Substitutions in a minibinder against an Aureispira SRPBCC protein

A phenylalanine stands among leucines, methionines and alanines on a greasy helical stretch of the target, an SRPBCC family protein from an unclassified Aureispira. The site extends from there to a set of strands and their loops, and the binder facing it is a helical minibinder of 94 residues. All structures and binding outcomes here come from computation, and none has been measured.

Target sequence, possibly one domain of the protein: MKFHIEIVVDISFDKLLELFENPDNLKKWQPNVISFTPLSGQIGQVGATAEIRYDMIVKKIVMKETILKRNLPHEFVLRYDSDGVNNTVTNNFKEIAPNKTRWIMQNDFKFGGLMKFAALAMKGVFKKQTEMTMERFKKFAEQIAKEEA

Starting binder: DEDEDEDDDEDGEDELGEEEEEEAKEMLIAMFHIMLPFGRNGDFEELFTAMIKAFEDFLDEEDDEDMSEEDKKYLKALIKVLKKFLKELKEREQ

Computed backbone of the complex, before any changes:
Amino acid sequence: MKFHIEIVVDISFDKLLELFENPDNLKKWQPNVISFTPLSGQIGQVGATAEIRYDMIVKKIVMKETILKRNLPHEFVLRYDSDGVNNTVTNNFKEIAPNKTRWIMQNDFKFGGLMKFAALAMKGVFKKQTEMTMERFKKFAEQIAKEEA
Amino acid sequence: DEDEDEDDDEDGEDELGEEEEEEAKEMLIAMFHIMLPFGRNGDFEELFTAMIKAFEDFLDEEDDEDMSEEDKKYLKALIKVLKKFLKELKEREQ
């Protein structure tokens, strides 16, 4: 299951990357995050893995993040794994004007066989969910840029 | 006479339904993380409601979908788990 989302964040690419890659910022725009724990590899480098824990009220959720490719600003590829589901996220950035960065996020979800129809039914929900999360980052990042200006 | 042993399906469905329900719960939770999760004060109630509607709408289109009975059973298990999450969320807010 594949979809993409495009938004514009009113900051420079260098600032976007600084905020996006710093795991200390996760809780600042994703308040359900409990922890980010490096597992293997060099932090921020291709092959690095980390565990992200979330408190989703009814259950604590554990996700593994792997950096697959880092060719910025053109391509930043991350893989997210949880029980029987994985998503490959491809990020592309382009600074389209001073302090305006276009962010395109491509998602490629792979599900186990029984999840096929669930994934198809859920495509619109997944897309909206991803867009809302990207907008939360945008608001956080733009607020930080204002405070530092 | 023994060919109407739909009892195996009913018996298996009841007990395997709970096991399938538990597996569906774990997969739904995993999907939340892969989608980049909402914040705590965000739209969990809206998210769960939207997911339930999406699955129910998909089931209602069964004539247009190439779905086996097993696929339908699994989708119903996902809906059941989501409704439990939504109920627990609402009770916690009280």

That phenylalanine is the target's Phe117, and the binder meets it with Phe58, Met67, Asp71 and Leu75. The binder's second helix lies against the target's strands, while its third follows the target's helical residues from Phe117 to Gln129. Each mutant is made from, and compared with, the best design so far, called the incumbent.

Aspartate in place of Glu65 makes no appreciable difference to predicted complex formation. Neither acid makes steady contact with the target from this binder loop, so shortening the side chain while keeping its charge has little to disturb. The starting design remains the incumbent.

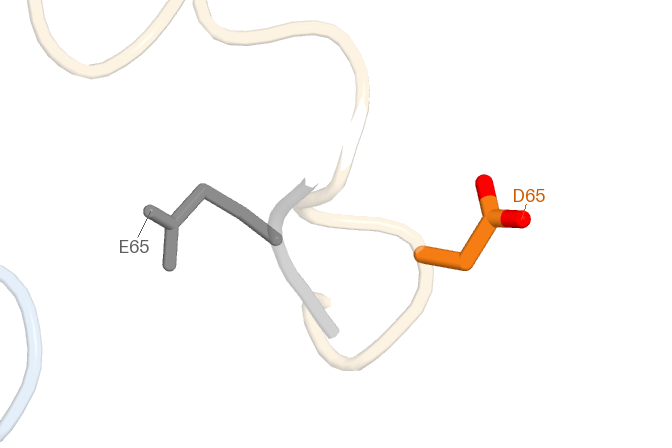
Aspartate in place of Glu65, with the old binder laid onto the new pose, the old side chain gray and the new orange; target residues, blue in these close-ups, are too distant to be drawn. The close-ups each come from a single predicted structure, whose polar contacts are dashed; a bond that most other predictions lack is treated as absent in the text.

With valine in place of Met67 and tyrosine in place of Asp71, binding is predicted to be weaker. Both original residues, one in a loop and one in the fourth helix, rest against the target's Phe117. The mutant cannot be placed reliably on the target, so its contacts offer no explanation and neither substitution can be singled out. Both are dropped.

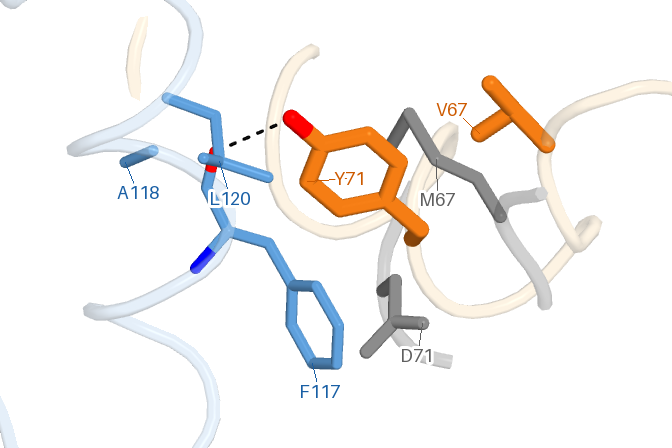
Tyrosine in place of Asp71 and valine in place of Met67, near the target's Phe117, Ala118 and Leu120.

Given isoleucine in place of Phe58, the binder is expected to hold the target far less tightly. The original ring, on the third helix, lies against the target's Phe117, Leu120 and Ala121. No dependable pose emerges for the mutant, but a smaller, branched side chain plausibly cannot cover this patch as a broad ring does. Phe58 stays.

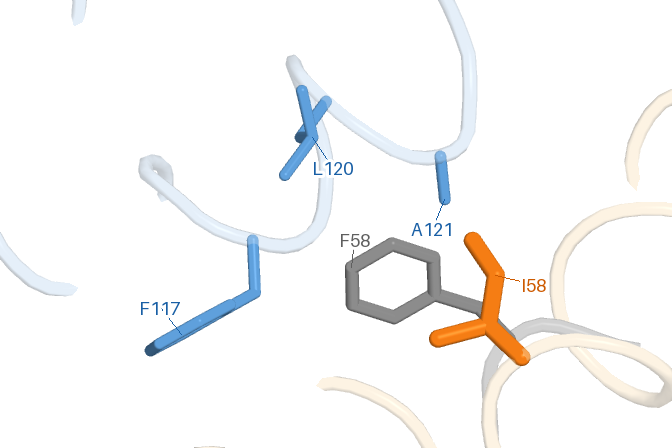
Isoleucine in place of Phe58, laid onto the earlier pose beside the target's Phe117, Leu120 and Ala121.

Methionine in place of Ile29, leucine in place of Phe38 and methionine in place of Leu47 together have an unfavorable computed effect. In the incumbent, Ile29 meets the target's Lys59 and Ile61, while Phe38 and Leu47 meet its Gln129. All the replacements are hydrophobic, which suggests that shape matters somewhere among them, but the uncertain pose cannot show where. None is kept.

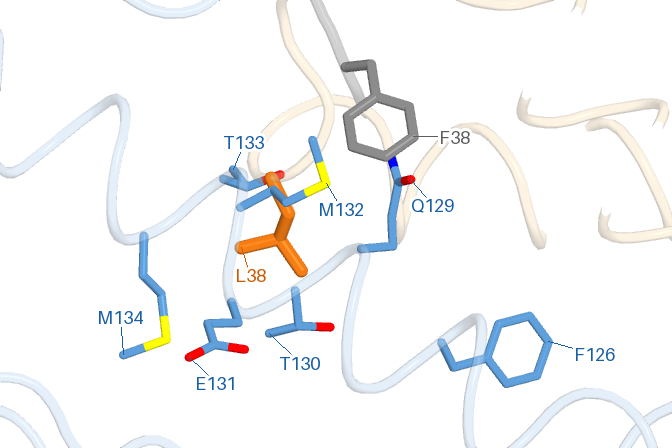
Leucine in place of Phe38, laid onto the earlier pose near the target's Phe126, Gln129, Thr130 and Thr133.

Leucine in place of Ala50, with methionine in place of Phe58, brings a predicted loss in complex formation. Ala50, on the third helix, only grazes the target's Val125, and the mutant's position is again unresolved. Both replacements for Phe58 fit the idea that its ring is useful, although here the added bulk at position 50 may also contribute. The incumbent stands.

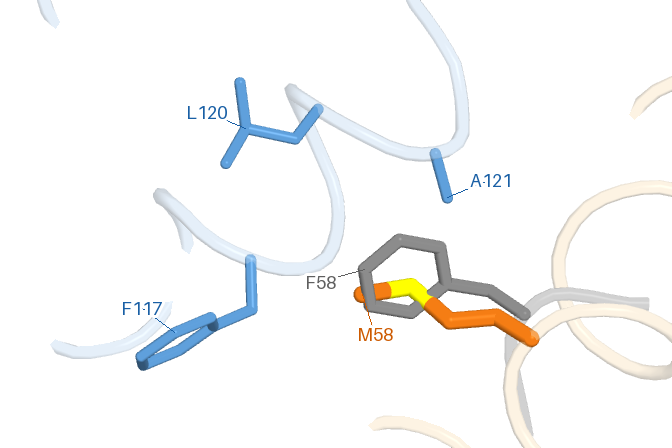
Methionine in place of Phe58, with the target's Phe117, Leu120 and Ala121.

Binding with lysine in place of His33 is modelled as stronger. The histidine, on the second helix, lies against the target's Tyr54, Ile61, Val62 and Met63 and hydrogen-bonds to the backbone of Ile61. Lysine still touches Ile61 but reaches the target's Ser82 and hydrogen-bonds there. Elsewhere, the binder's Pro37, Phe38 and Asn41 gain contact with the target's Tyr80, Met105 and Arg136, respectively. A flexible chain with a polar tip may let the helix settle better against the strands. This mutant becomes the incumbent.

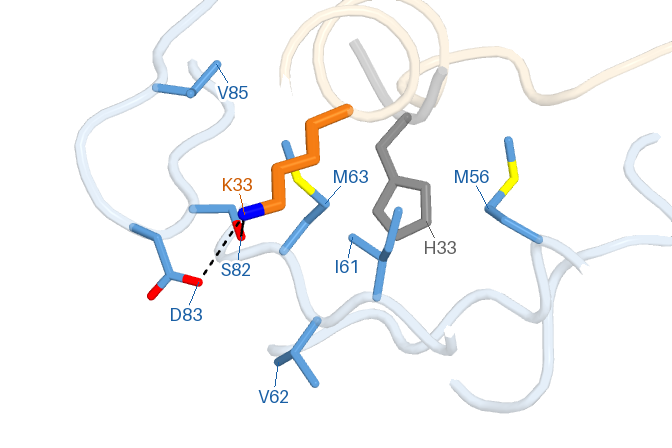
Lysine in place of His33, among the target's Ile61, Met63, Ser82 and Asp83.

With arginine in place of Lys33, phenylalanine in place of Leu47 and methionine in place of Phe55, the binder is predicted to bind less tightly. Arginine trades the bond to the target's Ser82 for a salt bridge with Asp83, but approaches the like charge of Lys59. Phe47 adds the target's Val125 to its contact with Gln129. Met55 retains the target's Met122 but misses Ala118 and Ala121, which the ring covered. The binder's Pro37 also loses a backbone hydrogen bond to the target's Gln30, and Leu75 leaves Phe117. Repulsion or lost packing could be responsible, and all three substitutions are discarded.

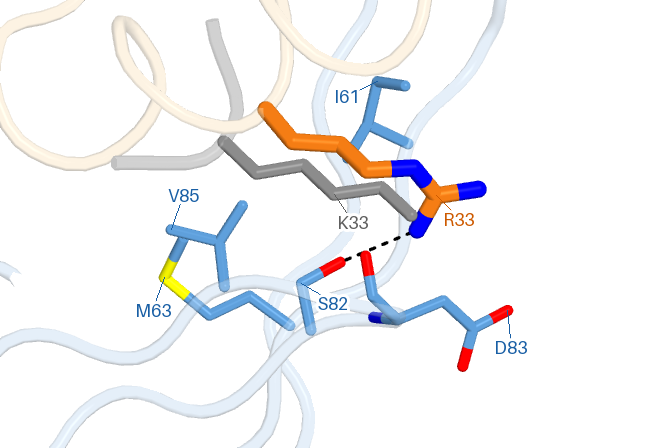
Arginine in place of Lys33, near the target's Ile61, Ser82 and Asp83.

The computed effect of tryptophan in place of Met67 is unfavorable. Methionine leans on the target's Phe117, whereas tryptophan finds no steady partner. The binder's Phe38 and Leu75 also lose touch with the target's Thr133 and Ala118, respectively. A slender, flexible chain may fit this loop position better than either a bulky ring or the earlier valine. Methionine is retained.

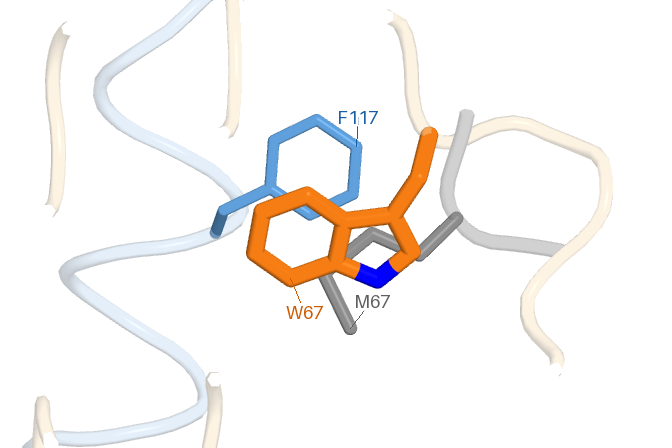
Tryptophan in place of Met67, with the target's Phe117.

Glycine in place of Ala30 yields no clear change in predicted complex formation. Either residue merely brushes the target's Val85 from the second helix, so the methyl group probably contributes little. The binder's Phe38 gains contact with the target's Tyr80, but the incumbent is unchanged.

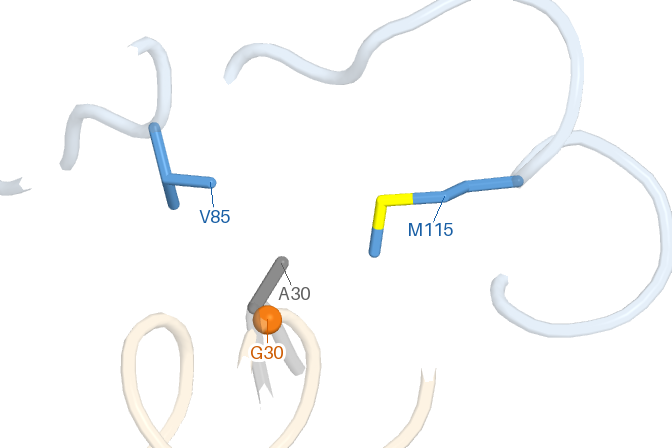
Glycine in place of Ala30, near the target's Val85 and Met115.

After valine in place of Ala54 and serine in place of Asp66, predicted binding is far weaker. Ala54, on the third helix, sits just within reach of the target's Ala121, Met122 and Val125, and the loop residue Asp66 skims its Phe117. Valine may crowd the closely apposed helices, but with two substitutions and no trustworthy pose, that is conjecture. Neither is carried forward.

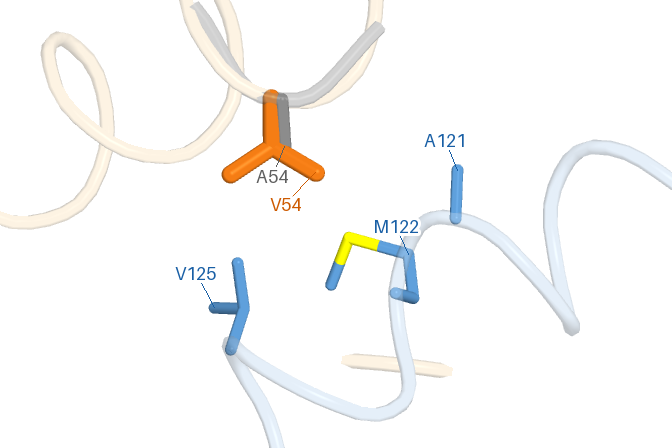
Valine in place of Ala54, facing the target's Ala121, Met122 and Val125.

Carrying glycine in place of Asn41, the binder is expected to bind more tightly. The asparagine, in the loop after the second helix, contacts the target's Met132 and Arg136 and hydrogen-bonds to the latter. Glycine instead makes backbone hydrogen bonds to the target's Gln129, Thr133 and Arg136. The binder's Arg40 gains one to Thr133, while Phe38 loses its packing there. Removing the side chain probably lets the loop turn close enough to use its main chain. This mutant is the new incumbent.

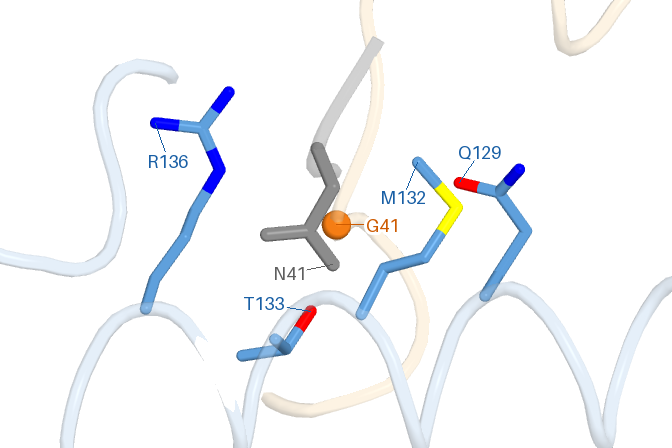
Glycine in place of Asn41, beside the target's Gln129, Met132, Thr133 and Arg136.

Leucine in place of Arg40 and serine in place of Asp43 are jointly favorable for modelled binding. Leucine preserves the backbone bond to the target's Thr133 and adds packing against its Asn32, while position 43 makes no steady contact before or after. The binder's Met31 loses the target's Phe126. The gain might reflect the new packing or the removal of two charges from the loop, and the substitutions cannot be separated. Both join the incumbent.

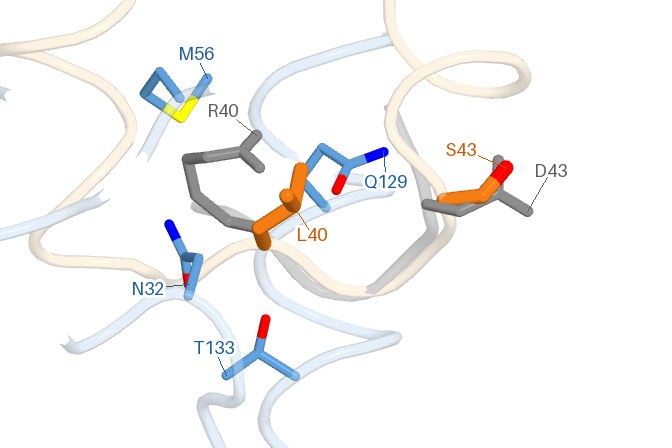
Leucine in place of Arg40 and serine in place of Asp43, near the target's Asn32, Met56, Gln129 and Thr133.

Methionine in place of Leu36 leaves predicted complex formation about level. From the second helix, both side chains reach the target's Tyr54 and Met56, though only leucine touches Ile61. The patch seems to accept either hydrophobic shape, and leucine stays.

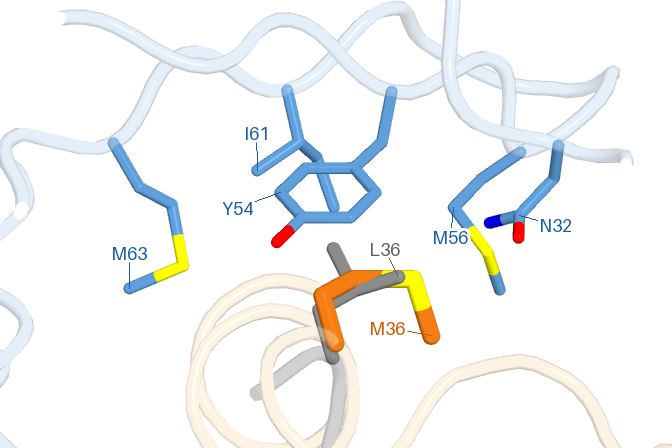
Methionine in place of Leu36, with the target's Tyr54, Met56 and Ile61.

Binding with leucine in place of Phe85 is computed to be much the same. Both residues meet the target's Val58 from the fourth helix, so a ring appears unnecessary. The binder's Phe32 picks up Val58 as Leu89 lets go of the target's Ile57. The substitution is not adopted.

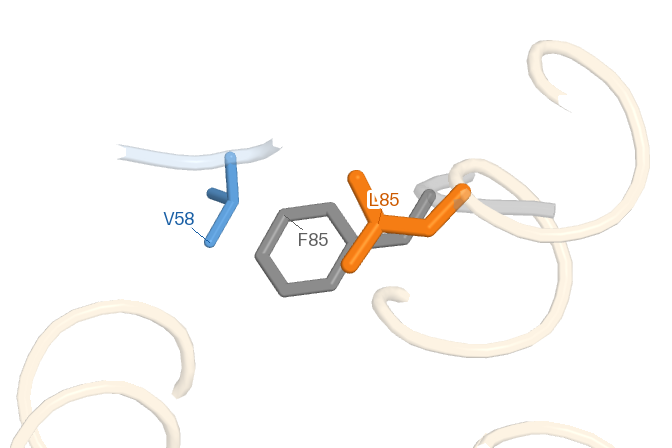
Leucine in place of Phe85, against the target's Val58.

With tyrosine in place of Leu89, the binder should hold about as tightly as the incumbent, by prediction. Further along the fourth helix, either residue rests on the target's Ile57, and this loop contact apparently tolerates a larger side chain. The binder's Asp66 loses contact with the target's Phe117. Leucine remains.

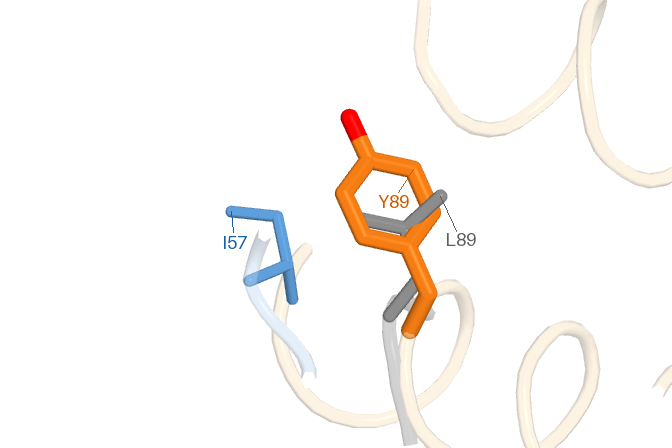
Tyrosine in place of Leu89, against the target's Ile57.

Methionine in place of Leu36, glycine in place of Leu40 and isoleucine in place of Phe44 have a roughly neutral computed effect. Met36 again misses the target's Ile61, and Ile44 keeps Met56 but not Ile57. Gly40 gives up the target's Asn32 while preserving the backbone bond to Thr133, which suggests that leucine's packing is dispensable. Among other shifts, the binder's Phe38 exchanges the target's Phe3 and Asn107 for Phe20. The incumbent is retained.

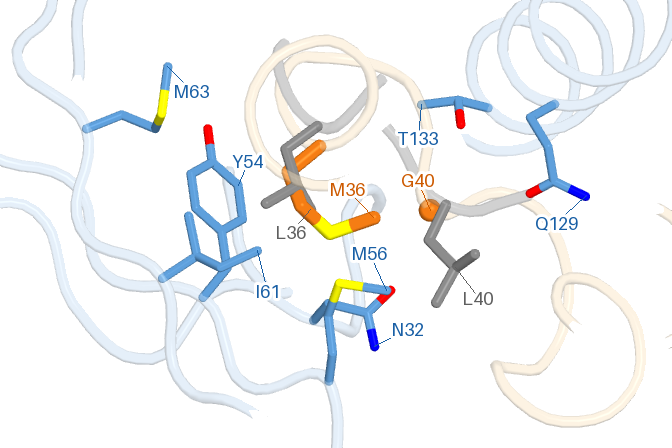
Methionine in place of Leu36 and glycine in place of Leu40, near the target's Asn32, Tyr54, Met56 and Thr133.

Glutamine in place of Met27 has little consequence for predicted complex formation. Methionine, on the second helix, touches the target's Leu114 and Met115, and glutamine only the latter. The binder's Met31 and Tyr74 gain the target's Phe111 and Met115, respectively, perhaps offsetting the loss of Leu40's bond to Thr133 and Asp66's contact with Phe117. Met27 stays.

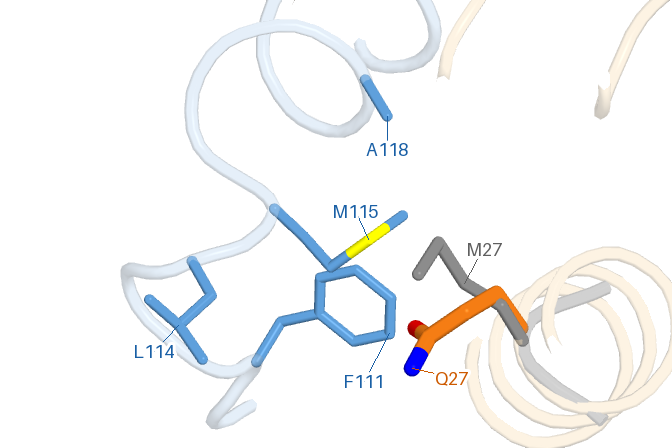
Glutamine in place of Met27, near the target's Leu114 and Met115.

With tyrosine in place of Lys25, leucine in place of Met31 and methionine in place of Asp71, predicted binding is stronger. Tyr25 just reaches the target's Val58 and Lys59, where lysine had no steady contact. Leu31 keeps the target's Ala118 and exchanges Met122 for Met115 and Ala119. Met71 meets the target's Leu114 as well as Phe117, while the binder's Met67 and Leu75 lose Phe117 and Ala118, respectively. A flexible nonpolar chain plausibly suits this greasy surface better than aspartate, though no single substitution can take the credit. All three are kept.

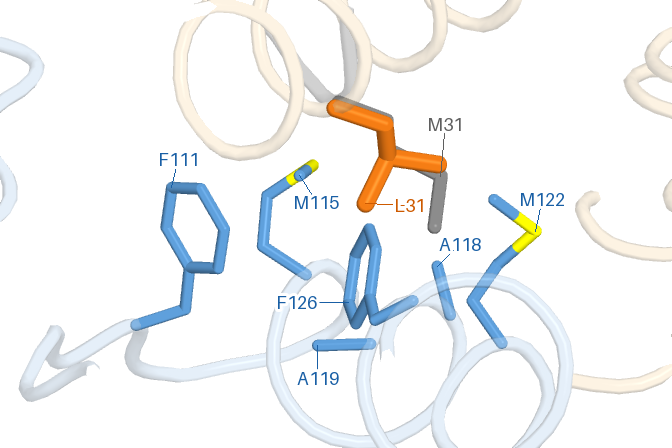
Leucine in place of Met31, among the target's Met115, Ala118, Ala119 and Met122.

This mutant is the best design overall. It carries Tyr25, Leu31, Lys33, Leu40, Gly41, Ser43 and Met71, and is predicted to bind far better than the starting design, with a confidently modelled interface.

Final binder: DEDEDEDDDEDGEDELGEEEEEEAYEMLIALFKIMLPFGLGGSFEELFTAMIKAFEDFLDEEDDEDMSEEMKKYLKALIKVLKKFLKELKEREQ

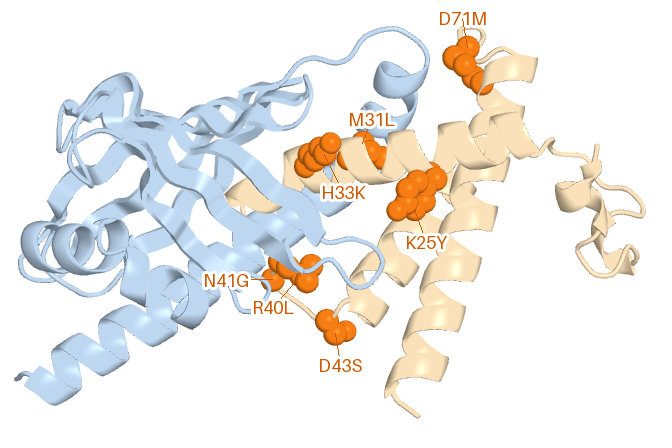
The final complex, with the target pale blue, the binder pale orange and side chains that differ from the start as orange spheres.

The predictions favor nonpolar cover for the target's helical stretch from Leu114 to Met122. The binder's Phe58 has the clearest support, accompanied by Phe55, Leu31 and Met71. Against the target's strands and neighboring helix, the binder's Ile34, Pro37 and Phe38 supply further packing, though none is tested alone. Binder position 33 favors lysine, which in the final model spans the target's Ile61, Ser82 and Val85 and forms a salt bridge with Asp83. Position 41 favors glycine, whose backbone bonds to the target's Gln129, Thr133 and Arg136. Positions 36, 85 and 89 accept other hydrophobic side chains with little predicted change.

The predictions argue against giving up the ring at binder position 58 or putting tryptophan at 67. More tentatively, since these substitutions come only in combinations, they discourage enlarging Ala50 or Ala54, removing the rings at 38 and 55, and placing arginine at 33, near the target's Lys59.